The target is a DUF2442 domain-containing protein from Gammaproteobacteria.

Target sequence: MKLQAFEHKKQYVFVLEFEDHSRVEADLSSLLADYVEPSAIKTAQIDPDWGCLMFKDGMVDIEPKTLYKFAMKNQ

Starting nanobody, numbered sequentially along the chain: QVQLVESGGGLVQAGGSLRLSCAASGFISSNAVDGWYRQAPGKEREFVAAIDRAVGLRYYADSVKGRFTISRDNAKNTVYLQMNSLKPEDTAVYYCAVREGGGPVREEDYDYWGQGTQVTVSS

This is the structural model for those sequences.
Amino acid sequence: MKLQAFEHKKQYVFVLEFEDHSRVEADLSSLLADYVEPSAIKTAQIDPDWGCLMFKDGMVDIEPKTLYKFAMKNQ
Amino acid sequence: QVQLVESGGGLVQAGGSLRLSCAASGFISSNAVDGWYRQAPGKEREFVAAIDRAVGLRYYADSVKGRFTISRDNAKNTVYLQMNSLKPEDTAVYYCAVREGGGPVREEDYDYWGQGTQVTVSS
């Protein structure tokens, strides 16, 4: 399940839109905080080939299926 | 009694692709970090990629980002390294490793290591 778009709200809170057109606001802190420091959150991008949320110019990313399952469970 | 076995190494021309596998036997919790490291002759072993099983977060060395992808098949208890756009400088023995427990991990913190598989990239 690929990520199509996102909007960063604050801290680790994102609005996520997936290829199935679902749109969810989720706090991603439990996924990201150990690996992405607050100052690096602004580096968020979508990898156009893999459809993953990535940070630090591709050094860190999240499996799309894991992000989707997390977002649906924690909405 | 955890054993890690790498496979998929070999000889490939520059620009080519290889997919490495690391099959685990024995019990490892679902809360672990899988890693790939490599060591070229005369050099220290260096980090390549890691995946945190619980959160699905993947982390890559700067030298391989955009070219290599780590992934995991939980049903097969196997971690993969897809290596694209290979360069002669990617030539090394590649090792997989597992640390029980989630979160960031340093090389010295891994609990289990494989014996390695050779990757040779010819120009």

Every structure and binding outcome here was predicted, and nothing was measured.

The first round made G103T+P104L in the binder's CDR3. The G103 backbone had hydrogen-bonded to target Y35, while P104 lay against target D34 and Y35. With these swaps in the binder, predicted affinity fell, and the starting design remained the parent sequence. No reliable pose emerged. Glycine allows unusual backbone angles and proline restricts them, so replacing both may have reshaped the loop tip.

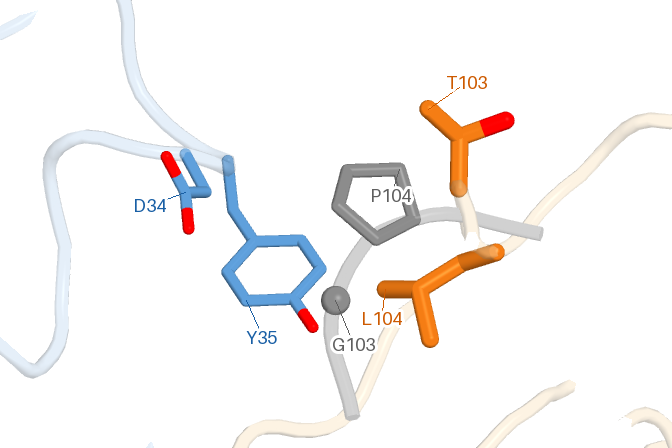
G103T+P104L beside target D34 and Y35, with old side chains in gray, new ones in orange and target residues in blue. Throughout, dashed lines are the polar contacts of just the one model drawn; the description keeps to bonds found in a majority of the models.

Round two paired R58S+G103A. R58, in CDR2, had made a backbone hydrogen bond and a salt bridge with target D61 and also touched E63, while G103 held target Y35. This binder was predicted to underperform the parent sequence and could not be placed with confidence. Serine cannot form that salt bridge, a plausible cost, though the change at 103 could also have mattered.

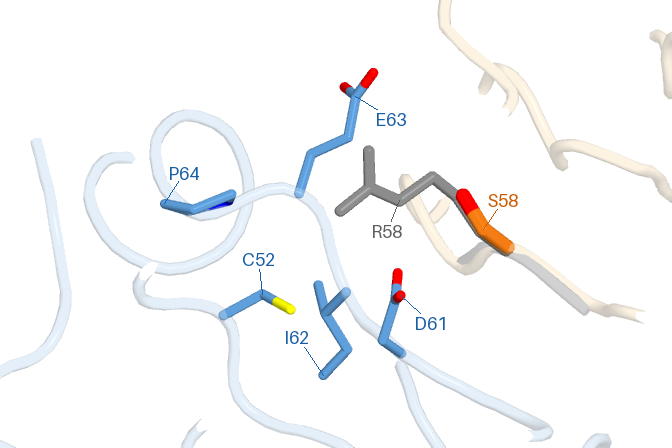
R58S near target D61 and E63, with the variant laid onto the earlier design's pose.

Next came I51N+R58V, replacing two CDR2 residues that touched target E63, the arginine also pairing with D61. Predicted affinity worsened, again without a trustworthy pose. The swaps made a hydrophobic position polar and removed a positive charge facing two acidic residues, and either might have been responsible.

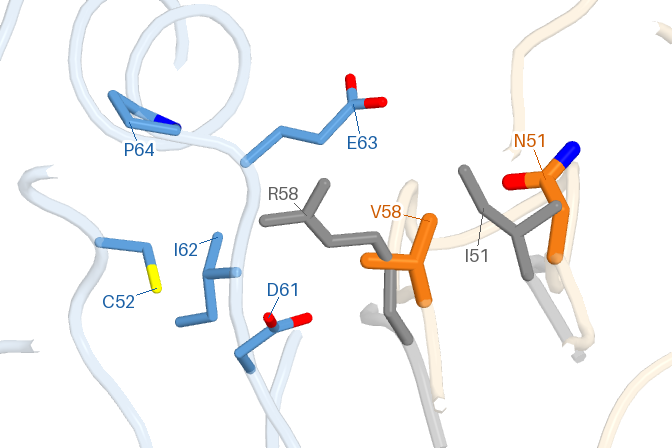
I51N+R58V near target D61, I62 and E63.

Round four made V55A+L57I in CDR2, where V55 had rested on target L31 and L57 on target Y35 and V60. Once these went in, predicted affinity rose sharply, and the variant became the parent sequence. A55 only grazed target L31, I62 and T66, while I57 packed against Y35 and I62. Binder K65 lost its hydrogen bond to the target D57 backbone. Isoleucine branches close to the backbone and favors extended strands, which may have suited this hydrophobic patch, but the swaps were not tested separately.

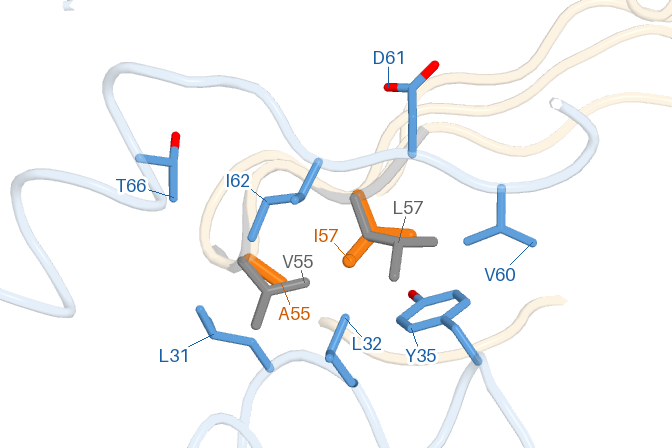
V55A+L57I among target L31, Y35, V60, I62 and T66.

G56S followed, at a CDR2 glycine whose backbone hydrogen-bonded to that of target E63. The serine binder was predicted to fall far short of the parent sequence and had no dependable pose. Since even this small side chain was costly, the position probably needed glycine's backbone freedom or the close approach it permits.

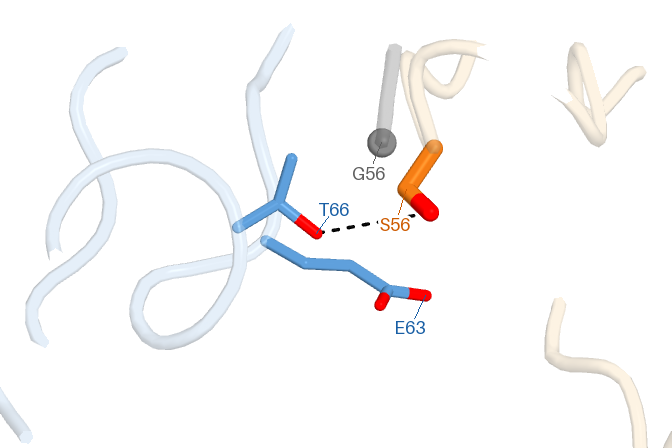
G56S beside target E63 and T66.

Round six combined R58K+P104M. The arginine had been salt-bridged to target D61, and the proline had covered target D34 and Y35. Computed affinity worsened substantially. K58 kept the backbone bond to D61 but moved its salt bridge to E63, M104 touched only Y35, and binder K65 gained a salt bridge to target D57. Keeping the charge at 58 did not protect this pair. Arginine's geometry may have mattered, or the loss of proline's rigidity and its D34 contact.

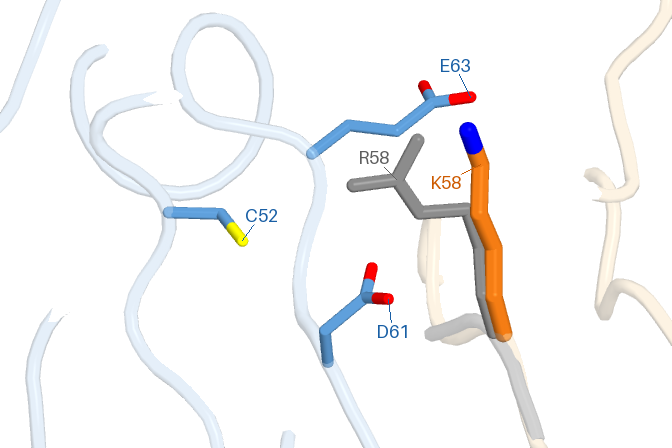
R58K near target D61 and E63.

Round seven tried A55W, where the alanine had been brushing target L31, I62 and T66. With tryptophan in the binder, predicted affinity dropped steeply, and no convincing pose was found. The light contact evidently did not signal a large vacant pocket, and the indole was probably too bulky to sit comfortably there.

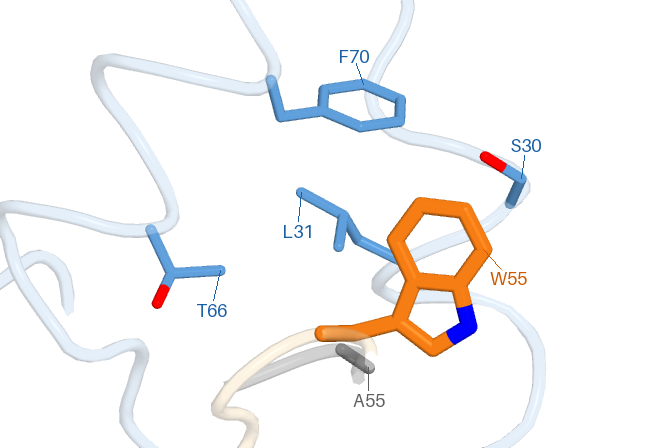
A55W near target L31, T66 and F70.

Y59V then replaced a CDR2 tyrosine that lay against target V60. This binder outperformed the parent sequence in the prediction and took its place. V59 packed on target Y35 instead, and binder framework residue D62 gained contact with target M59. A smaller aliphatic side chain may have let this stretch settle more comfortably against the target.

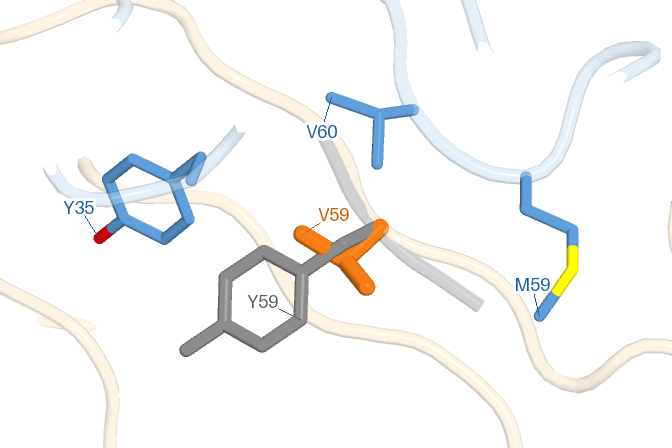
Y59V with target Y35, M59 and V60.

Round nine made D52I+A55W. D52, in CDR2, had both hydrogen-bonded to and packed on target Y35, while A55 made its light contacts around target L31. Predicted affinity was much worse. I52 retained the packing but could not accept the hydrogen bond, and W55 reached target L31 and F70. Binder P104 lost contact with target Y35, and binder K65 with target G58. Tryptophan had already been costly alone, so the price of removing the aspartate remained unclear.

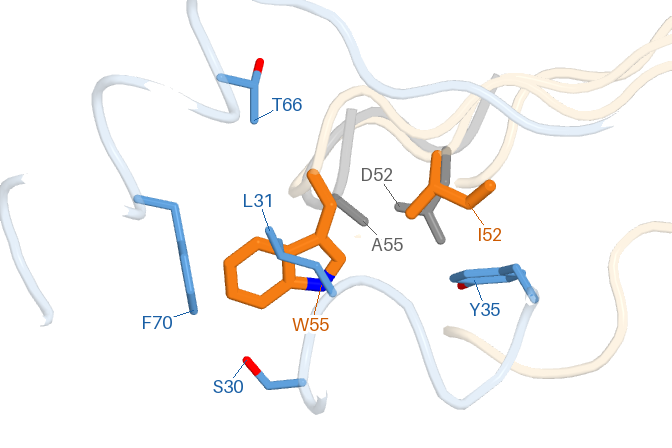
D52I+A55W near target L31, Y35 and F70.

In round ten, A55T+I57L changed the alanine skimming target L31 and the isoleucine seated on target Y35 and I62. When both were introduced, modelled affinity fell a long way. T55 packed on target L31, and L57 touched L31, L32, Y35 and I62, so the contacts alone did not explain the loss. Leucine's shape may have fitted less well, or threonine's hydroxyl may have been poorly placed against a hydrophobic surface.

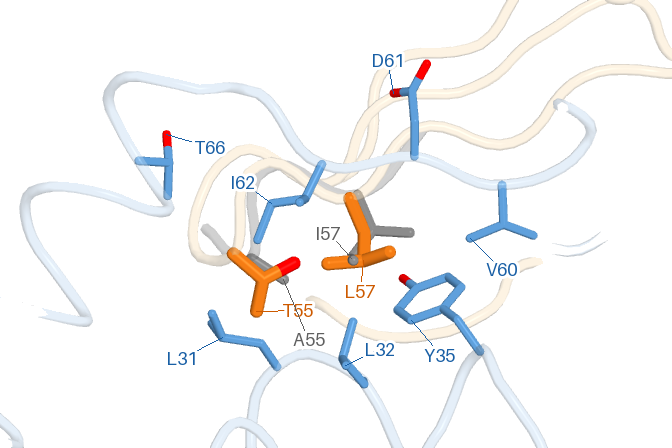
A55T+I57L among target L31, L32, Y35 and I62.

I57Q next altered just the residue lying on target Y35 and I62. The glutamine binder was predicted to be far weaker than the parent sequence. Q57 hydrogen-bonded to the target L31 backbone and packed on L31 and Y35, but left I62. Binder D52 stopped packing on Y35, while binder T69 picked up target W50. The new hydrogen bond probably could not repay the cost of putting an amide into a hydrophobic patch.

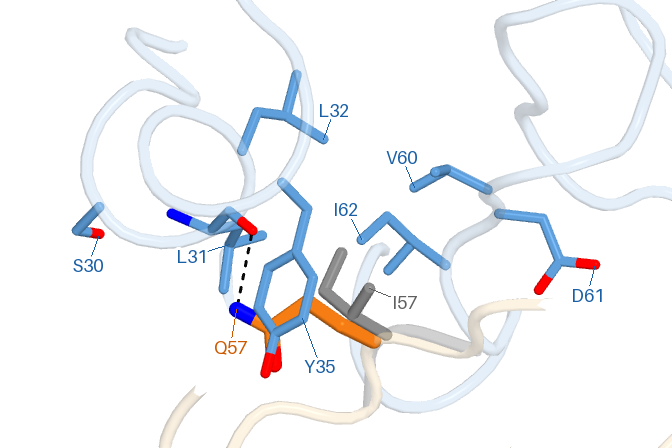
I57Q near target L31, Y35 and I62.

Round twelve brought I51F+A55V. By then I51 had only a glancing contact with target E63, as A55 did with target L31, I62 and T66. Predicted affinity improved, and this became the parent sequence. F51 packed against E63 and V55 against L31, so modest added bulk seemed to firm up two loose contacts, though neither swap could be credited alone. Valine was also the starting residue at 55, which suggested that round four's gain had owed more to I57 than to alanine.

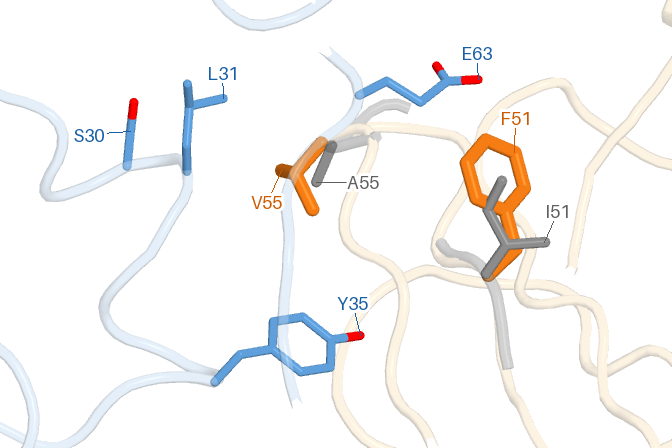
I51F+A55V with target L31 and E63.

G56I then went into the position whose backbone paired with target E63. With isoleucine there, predicted affinity declined heavily. The side chain packed on target E63 and T66, but the backbone hydrogen bond disappeared, as did binder F51's contact with E63. The added bulk probably held the two chains apart.

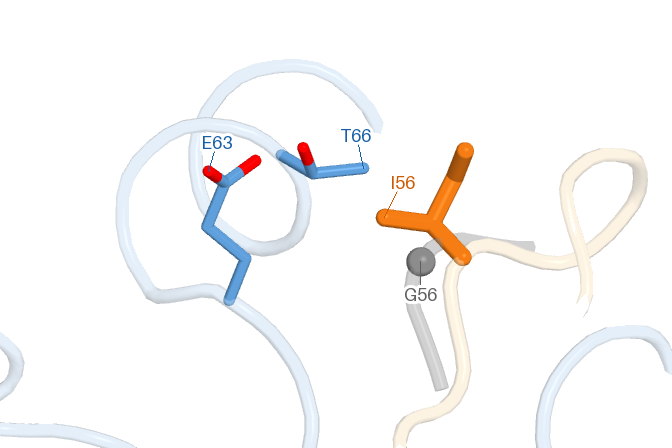
G56I against target E63 and T66.

Round fourteen made G56M+I57Y, changing the glycine bonded to target E63 and the isoleucine on target Y35 and I62. This binder was computed to lag far behind the parent sequence, and its placement was uncertain. Losing the glycine might have been enough, so the result said little about tyrosine itself.

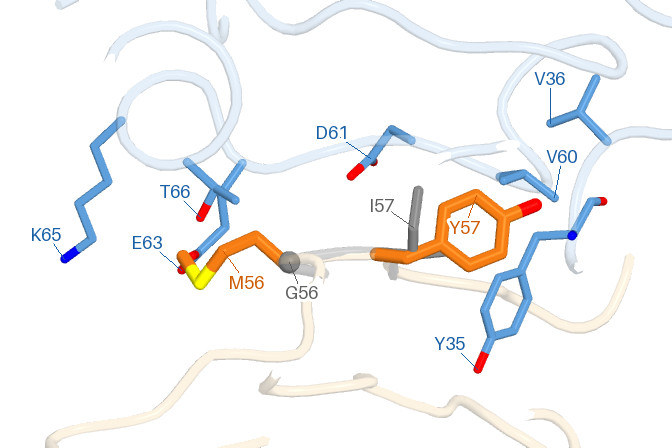
G56M+I57Y near target Y35, V60, E63 and T66, with the variant laid onto the earlier design's pose.

V59L lengthened the side chain resting on target Y35. Predicted affinity was essentially maintained, and the parent sequence kept its valine. L59 touched both Y35 and V60 of the target, with no evident benefit from the added contact. The position appeared to accept either aliphatic shape.

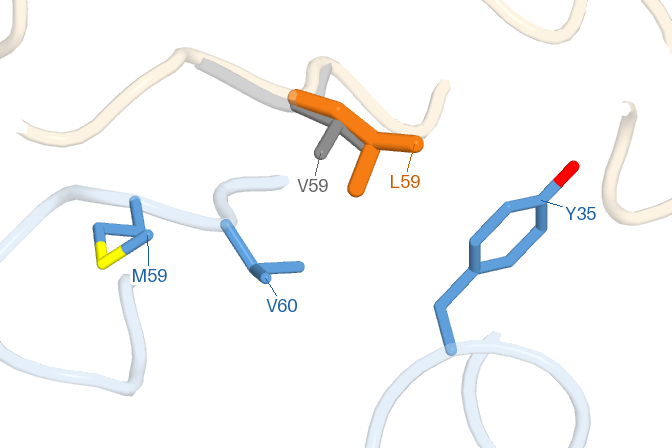
V59L with target Y35 and V60.

Round sixteen combined G56T+I57L, again at the backbone link to target E63 and the packing on target Y35 and I62. With this pair in the binder, predicted affinity fell markedly. T56 kept the backbone bond, packed on E63 and T66, and added a hydrogen bond to target T66. However, L57 traded target I62 for V60, and binder F51 lost E63. Those losses may have outweighed the new bond, although the two swaps' effects could not be separated.

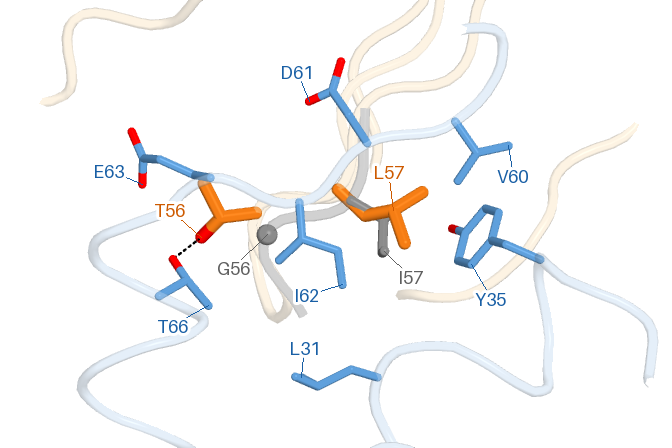
G56T+I57L near target Y35, V60, I62, E63 and T66.

The best design came from round twelve and carried I51F+L57I+Y59V relative to the start. It had a confidently modelled interface and was predicted to bind far better than the starting nanobody.

Its sequence: QVQLVESGGGLVQAGGSLRLSCAASGFISSNAVDGWYRQAPGKEREFVAAFDRAVGIRVYADSVKGRFTISRDNAKNTVYLQMNSLKPEDTAVYYCAVREGGGPVREEDYDYWGQGTQVTVSS

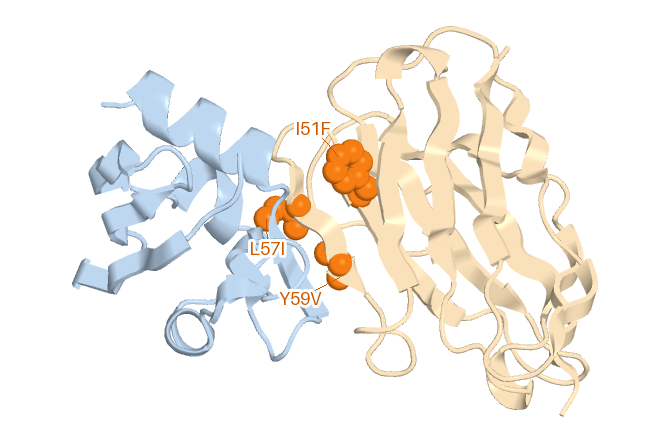
The final complex, with the target in pale blue, the binder in pale orange and side chains that differ from the start as orange spheres.

The predictions favored a binder that ran CDR2 and the adjoining framework along the target's strand, with backbone bonds from binder G56, R58 and Y60 to target E63, D61 and M59. Hydrophobic side chains filled in around this: isoleucine at 57 against target Y35 and I62, valine or leucine at 59 against Y35, and valine at 55 against L31 together with phenylalanine at 51 against E63.

Binder R58 and K65 supplied positive charges for target D61 and D57, while binder D52, G103 and P104 gathered around target Y35. These looked worth keeping, although K65 was never varied and the others changed only in pairs. The clearest things to avoid, by prediction, were any side chain at 56, tryptophan at 55 and a polar residue such as glutamine at 57, even where the swap offered a new contact or hydrogen bond.